Interviewer: The target is large ribosomal subunit protein eL24 from Methanopyrus kandleri: MPDVRRCDFCGRIIEPGTGKMFVKNDGTILWFCSSKCERNMLKLGRDPKKVRWTEKHREFMAEQRGEL

The starting antibody Fv, numbered sequentially along each chain, is: VH: QVQLVESGGGVVRPGRSLRLSCAASGFTFSSYDMNWVRQAPGKGLEWVAYIYYSGDLKYYRDSVKGRFTISRDDSKNTLYLQMNSLRTEDTAVYYCARETYLLFGPGFRVYMIDVWGLGTTVTVSS VL: DIVMTQSPLSLSVTPGEPASISCRSSQSLVNGNGKNLLDWYLQKPGHSPQLLIYLVSNRVSGVPDRFSGSGSGTEYTLKISRVEAEDVGVYYCMQNLDDQSTFGQGTKLEIK

Co-folded model of the target and the binder:
């Protein structure tokens, strides 16, 4: 199977052929599922783990409780 | 070189509508986030609305939500502010403002409002 | 909304003397990358606002080095080491941390 592409901010799966790409100065590629996620990471510089509506926040909170 | 020119201001009675336009030139308009900022007579700056470069993400100050709509037409290099249900407290000079970014270290962007238009005056009075 | 509070709201300064303007935010302006998202603008009499300093302390090209910014968290300061006549106008701080940007009330700088 080809690798599943996930949003680098929220962690949701990005449908093949969709999403927004950003290339960092070192050549690393970031993918975003939406303009909201792009803005949150690139402009606002928010930490996804601290943003309640992201999958990364849910995973982080589950790890803190020992559920993952 | 880089220019923003607002138009569409005027004197209107409360409850009426106006549409402001901002003509952009000297840069690739479709690549930039845009803002409207207003200034009531003798008062300070007040941010009004924001539109992302892709046009699909918008934010408003609470006092104008539901009444004002920001939009852009990249084929015309034009930013718009549709103002409905105008109130006397909306009286101000309205500035169109471009938001740019600089690369600041690896993978870091710093955003700032770098270019302002000349402003267009909206007066809402009975 | 993040409330930005400036003090003083008005300054009258003798040419050549220093000036200092404070800006306080109702919550920390530090983002997930550790950067303080605070900018300073100047509006000269009869003109549109212009960006003066971005990201607390970075001067825009053409801004004299007598302007300096500092601060972190919730407290920020703009200093002018030796005020000149061309520095007259209203100074605003602005936060870029939130979905909605907000300005301080402005600080009017005048020459005695």
């Amino acid at each position: 199977m080809p690798d599943v592409r996930r949003c680098d901010f929220c962690g949701r799966i990005i449908e093949p052929g969709t999403g927004k790409m950003f290339v960092k100065n070192d050549g690393t590629i970031l993918w975003f599922c939406s303009s909201k996620c792009e803005r949150n990471m690139l402009k606002l510089g928010r930490d996804p783990k601290k943003v309640r509506w992201t999958e990364k926040h849910r995973e982080f909170m589950a790890e803190q409780r020992g559920e993952l | 070189q880089v220019q923003l020119v607002e138009s569409g201001g005027g004197v209107v009675r409360p409850g009426r509508s106006l549409r402001l336009s901002c003509a952009a030139s000297g840069f690739t308009f479709s690549s930039y986030d845009m803002n409207w900022v207003r200034q009531a007579p003798g008062k300070g700056l007040e941010w009004v609305a924001y539109i992302y470069y892709s046009g699909d993400l918008k934010y408003y100050r609470d006092s104008v939500k539901g009444r004002f709509t920001i939009s852009r037409d990249d084929s015309k290099n034009t930013l718009y502010l549709q103002m409905n249900s105008l109130r006397t407290e909306d009286t101000a000079v309205y500035y169109c403002a471009r938001e740019t970014y600089l690369l600041f270290g690896p993978g870091f962007r710093v955003y700032m409002i770098d270019v302002w238009g000349l402003g267009t005056t909206v007066t809402v009075s009975s | 909304d993040i409330v930005m509070t400036q003090s003083p709201l008005s300054l009258s300064v003798t040419p050549g003397e220093p000036a200092s303007i404070s800006c306080r935010s109702s919550q920390s302006l530090v983002n997930g990358n550790g950067k303080n998202l605070l900018d300073w603008y100047l509006q000269k009499p009869g003109h549109s606002p212009q960006l003066l300093i971005y990201l607390v302390s970075n001067r825009v090209s053409g801004v004299p080095d007598r302007f300096s910014g500092s601060g972190s968290g919730t407290e920020y300061t703009l200093k002018i080491s030796r005020v000149e006549a061309e520095d007259v106008g209203v100074y605003y701080c602005m936060q870029n941390l939130d979905d909605q940007s907000t300005f301080g009330q402005g600080t009017k700088l005048e020459i005695k």

Designer: All structures and binding changes here are predicted, not measured.

Interviewer: Heavy-chain Arg109 rests against target Phe22. How do you rate arginine 109 to phenylalanine?

Designer: Most likely harmful to predicted binding. No reliable pose emerges, so the cause is unclear, though a rigid, neutral ring may substitute poorly for a flexible, charged side chain.

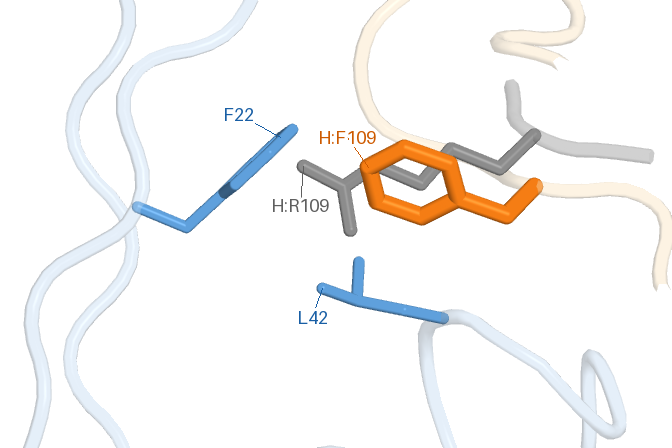
Heavy-chain arginine 109 to phenylalanine near target Phe22 and Leu42, with the old side chain gray, the new orange and the target blue. The close-ups each come from a single predicted structure, whose polar contacts are dashed; the text counts only contacts that most of the models share.

Interviewer: Heavy-chain Gly105 grazes target Asn25, and Gly107 grazes Lys24 and Asn25. I can only budget for improvements. Does glycine 105 to tyrosine with glycine 107 to serine qualify?

Designer: It doesn't; predicted binding is flat. Tyr105 hardly engages, while Ser107 settles against target Lys24. The heavy-chain Pro106 backbone gains a hydrogen bond to target Asn25, but light-chain Asn31 loses one to the target's Leu44 backbone, perhaps cancelling the gain.

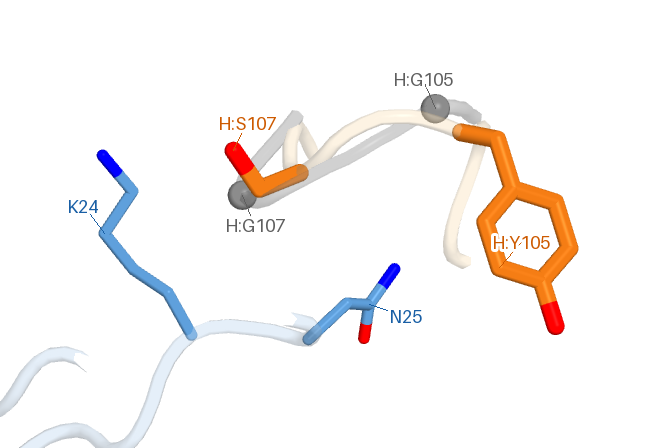
Heavy-chain glycine 105 to tyrosine and glycine 107 to serine, with target Lys24 and Asn25.

Interviewer: Heavy-chain Tyr52 contacts target Ser35, Glu38 and Arg39, hydrogen-bonding to Glu38. Is tyrosine 52 to histidine favourable or unfavourable?

Designer: Unfavourable, by prediction. Its placement is uncertain, but histidine may bring polar atoms into the interface without suitable partners.

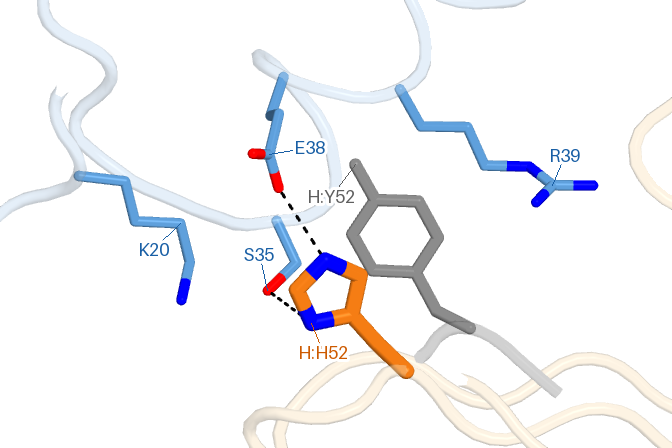
Heavy-chain tyrosine 52 to histidine, with target Ser35, Glu38 and Arg39.

Interviewer: Heavy-chain Tyr59 lies against target Arg39. Rate tyrosine 59 to glutamine.

Designer: Harmful, the prediction says, with no dependable structure. Arginine often stacks on aromatic rings, and glutamine presumably offers less support.

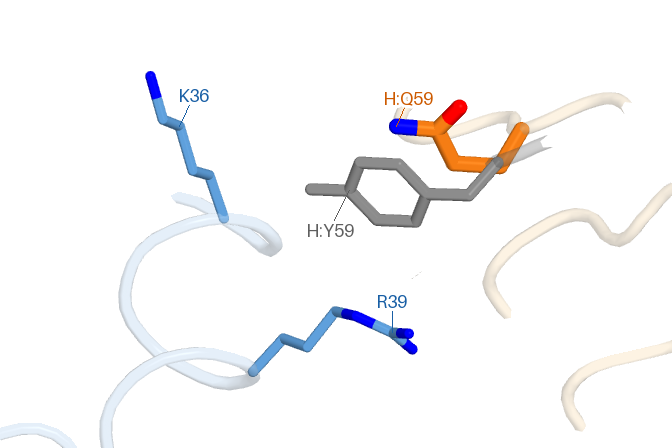
Heavy-chain tyrosine 59 to glutamine, with target Lys36 and Arg39.

Interviewer: Heavy-chain Tyr50 touches and hydrogen-bonds to target Arg39, and heavy-chain Glu99 salt-bridges target Lys43. Is tyrosine 50 to glutamine with glutamate 99 to glutamine worth funding?

Designer: Probably not; predicted binding seems to fall. The pose is unresolved, and losing either the ring or the charge could be responsible.

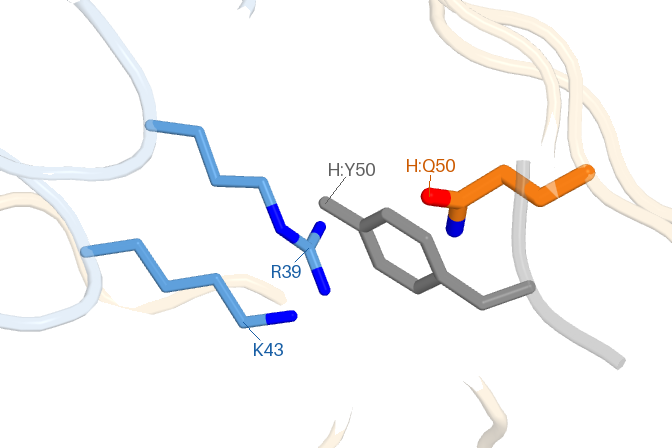
Heavy-chain tyrosine 50 to glutamine, with target Arg39 and Lys43.

Interviewer: Heavy-chain Asp56 hydrogen-bonds to target Ser35, and light-chain Gly32 bonds backbone to backbone with target Gly45. Is aspartate 56 to glutamine with glycine 32 to tyrosine favourable?

Designer: It is computed to be unfavourable. Without a trustworthy pose, I can't separate a disturbed Ser35 bond from crowding by the new ring.

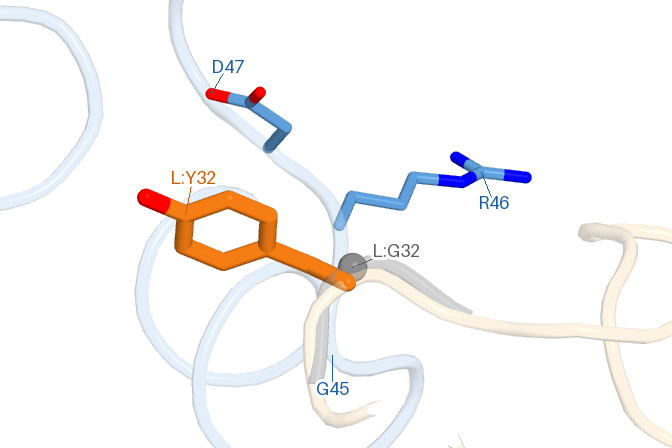
Light-chain glycine 32 to tyrosine, with target Gly45, Arg46 and Asp47.

Interviewer: At that same light-chain position, how does glycine 32 to glutamine rate alone?

Designer: Most likely neutral for predicted binding. Gln32 keeps the backbone bond, contacts target Arg46 and Asp47, and hydrogen-bonds to the latter's backbone. Light-chain Asn31 again loses its bond to target Leu44, which may offset those additions.

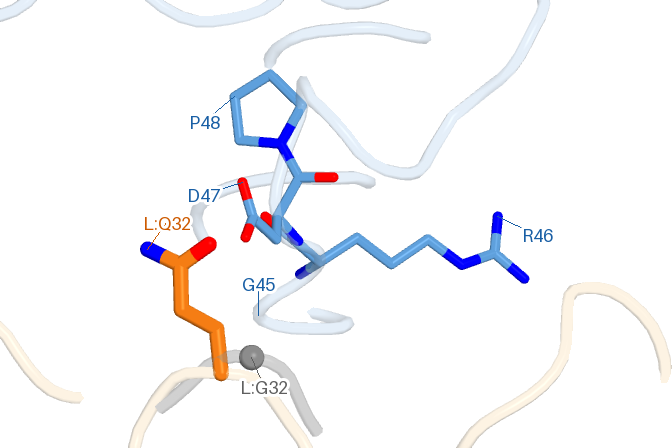
Light-chain glycine 32 to glutamine, with target Gly45, Arg46 and Asp47.

Interviewer: Light-chain Asp99 salt-bridges target Arg39 and Arg46, and its backbone bonds to Arg39. Does aspartate 99 to leucine make the budget alongside heavy-chain tyrosine 52 to glutamine, which removes the ring beside target Glu38?

Designer: No; predicted binding drops sharply, and the starting design remains the baseline. No clear pose results. Leaving two target arginines without that acid could be costly, but neither mutation is isolated.

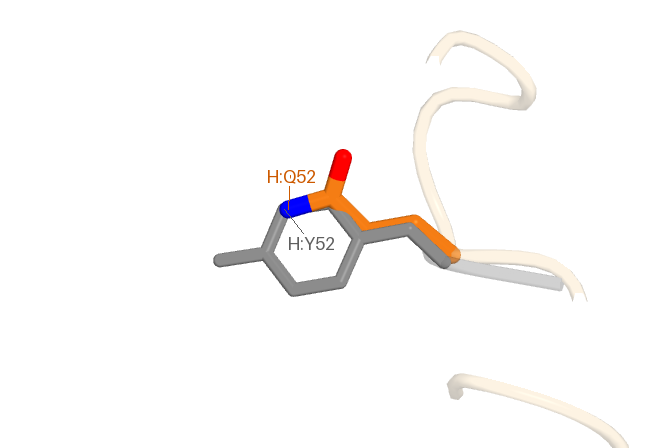
Heavy-chain tyrosine 52 to glutamine, with the old binder laid onto the new pose and no target residue close enough to draw.

Interviewer: Heavy-chain Tyr53 touches and hydrogen-bonds to target Glu38, while heavy-chain Gly107 skims target Lys24 and Asn25. Which way does tyrosine 53 to aspartate with glycine 107 to isoleucine go?

Designer: The prediction is favourable, and this mutant becomes the baseline. Asp53 salt-bridges target Lys20, and Ile107 nestles against target Phe22 and Lys24. Heavy-chain Leu103 also reaches Phe22, and heavy-chain Asp56 engages target Ser35 more fully. Meanwhile, heavy-chain Tyr50 leaves target Arg39, and heavy-chain Tyr52 loses its bond to target Glu38. The new charge pair and hydrophobic contact plausibly outweigh those losses, though neither mutation can take sole credit.

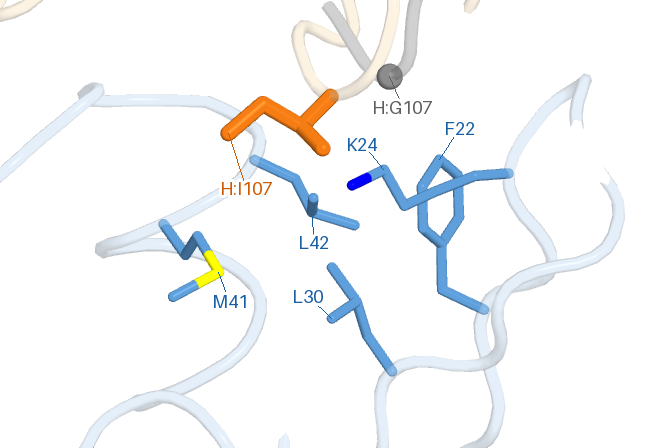
Heavy-chain glycine 107 to isoleucine, with target Phe22, Lys24 and Leu42.

Interviewer: Heavy-chain Phe108 now leans on target Lys43. Rate phenylalanine 108 to valine.

Designer: Expected to be harmful. Val108 only brushes target Leu42, and light-chain Leu37 also loses contact with Lys43. Valine seems too short to cover the lysine's hydrocarbon stem.

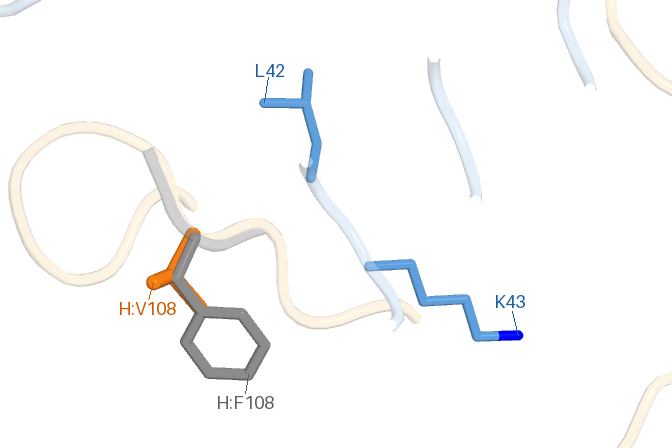
Heavy-chain phenylalanine 108 to valine, with target Leu42 and Lys43.

Interviewer: In this baseline, heavy-chain Tyr52 contacts target Ser35 and Arg39, hydrogen-bonding to the latter. Does tyrosine 52 to glutamate qualify as an improvement?

Designer: It doesn't; modelled binding falls steeply, leaving no credible pose. Despite the nearby arginine, an acid here may be repelled by target Glu38 and heavy-chain Asp53.

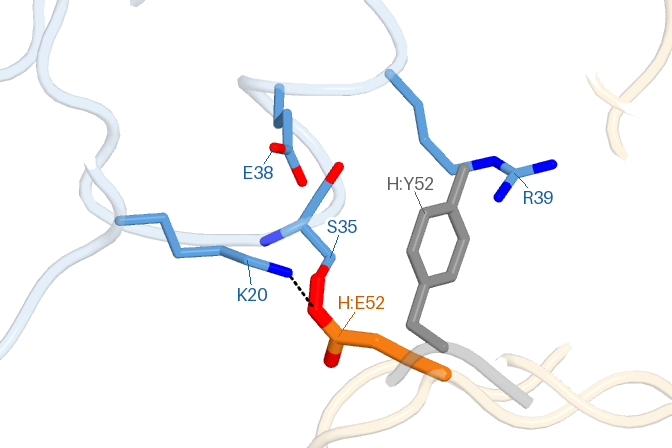
Heavy-chain tyrosine 52 to glutamate, with target Lys20, Ser35, Glu38 and Arg39.

Interviewer: Light-chain Asn33 scarcely reaches target Leu44 and Gly45. Is asparagine 33 to serine favourable or unfavourable?

Designer: Neither; the prediction looks neutral. Serine makes the same marginal contacts, suggesting that little depends on them.

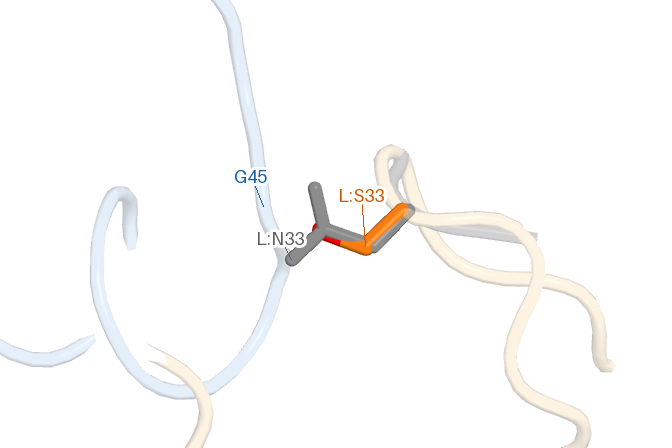
Light-chain asparagine 33 to serine, with target Gly45.

Interviewer: Heavy-chain Tyr52 still sits against target Ser35 and Arg39. How do you rate tyrosine 52 to alanine?

Designer: Beneficial, by prediction, so it joins the baseline. Ala52 merely grazes Ser35, but heavy-chain Tyr50 regains its contact and hydrogen bond with Arg39. That arginine loses its bond to the light-chain Asp98 backbone and its salt bridge with light-chain Asp99. Alanine may let it resettle, without the polar groups that histidine, glutamine and glutamate introduce.

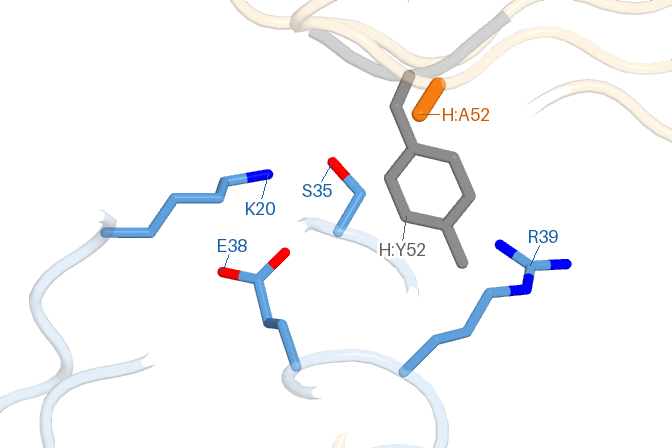
Heavy-chain tyrosine 52 to alanine, with target Ser35, Glu38 and Arg39.

Interviewer: Heavy-chain Glu99 now salt-bridges target Arg39, and heavy-chain Phe108 lightly touches target Leu42 and Lys43. Is glutamate 99 to methionine with phenylalanine 108 to tyrosine worth the budget?

Designer: No; predicted binding goes down. Met99 finds no lasting target contact, and Tyr108 only skims target Met41 and Leu42. Target Arg39 regains light-chain Asp99 but loses heavy-chain Tyr50, while light-chain Leu37 leaves target Lys43. The missing acid is a plausible cause, though the tyrosine could contribute.

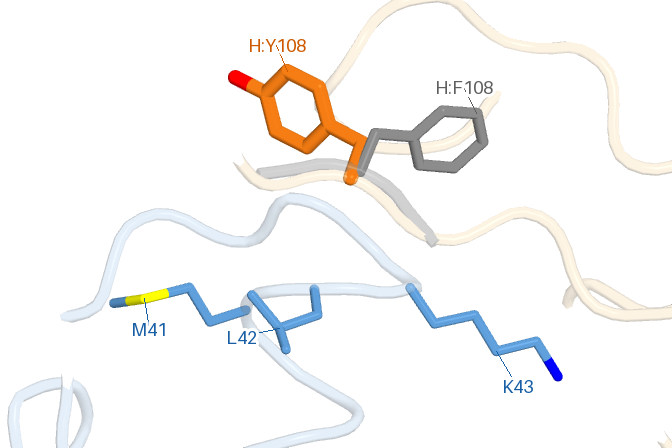
Heavy-chain phenylalanine 108 to tyrosine, with target Met41, Leu42 and Lys43.

Interviewer: Heavy-chain Asp33 also salt-bridges target Arg39. Is aspartate 33 to asparagine favourable or unfavourable?

Designer: Slightly favourable in the prediction, and it enters the baseline. Asn33 has no steady target contact, while Arg39 pairs with light-chain Asp99 again and leaves heavy-chain Tyr50. This exchange of partners doesn't clearly explain the small gain.

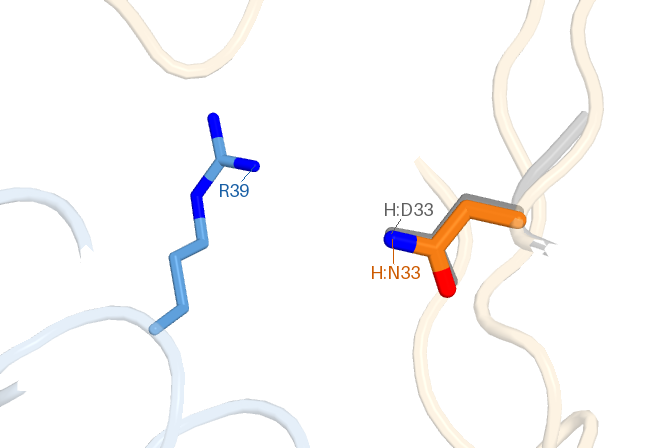
Heavy-chain aspartate 33 to asparagine, with target Arg39.

Interviewer: Heavy-chain Pro106 just brushes target Phe22 and Lys24. Rate proline 106 to serine.

Designer: Expected to be neutral, so proline stays. Serine grazes the same residues plus target Asn25, apparently too lightly to matter.

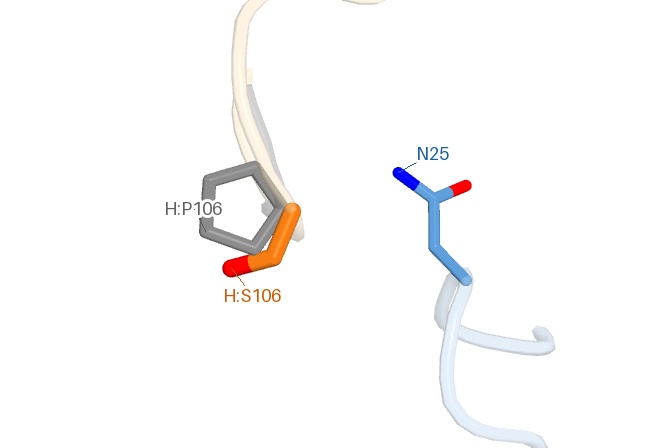
Heavy-chain proline 106 to serine, with target Asn25.

Interviewer: Which design ranks best overall?

Designer: The one carrying heavy-chain aspartate 33 to asparagine, tyrosine 52 to alanine, tyrosine 53 to aspartate and glycine 107 to isoleucine: VH: QVQLVESGGGVVRPGRSLRLSCAASGFTFSSYNMNWVRQAPGKGLEWVAYIADSGDLKYYRDSVKGRFTISRDDSKNTLYLQMNSLRTEDTAVYYCARETYLLFGPIFRVYMIDVWGLGTTVTVSS VL: DIVMTQSPLSLSVTPGEPASISCRSSQSLVNGNGKNLLDWYLQKPGHSPQLLIYLVSNRVSGVPDRFSGSGSGTEYTLKISRVEAEDVGVYYCMQNLDDQSTFGQGTKLEIK

Its predicted binding is far better than the starting design's, with moderate confidence in the modelled interface.

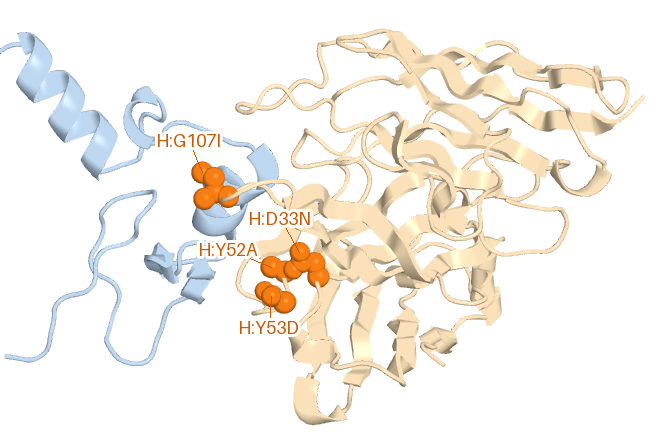
The whole final complex, with the target pale blue, the binder pale orange and the mutated side chains as orange spheres.

Interviewer: What does this target want from a binder?

Designer: The predictions favour surrounding target Arg39 and Lys43. The arginine takes a ring from heavy-chain Tyr59, an acid from light-chain Asp99 and a backbone bond from light-chain Asp98. The lysine is covered by heavy-chain Phe108 and Tyr111 and light-chain Leu37, and hydrogen-bonds to light-chain Asn96.

Elsewhere on the heavy chain, they favour a small alanine at 52, and an acid at 53 for target Lys20 together with a hydrophobe at 107 for target Lys24. Heavy-chain Leu103 covers target Phe22, heavy-chain Ser54 and Asp56 hydrogen-bond to target Ser35, and heavy-chain Arg109 pairs with target Glu38.

They argue against histidine or glutamate at heavy-chain 52, phenylalanine at 109, and losing the rings at 59 or 108. Removing either chain's acid at 99 also looks risky, though that evidence comes only from double mutants.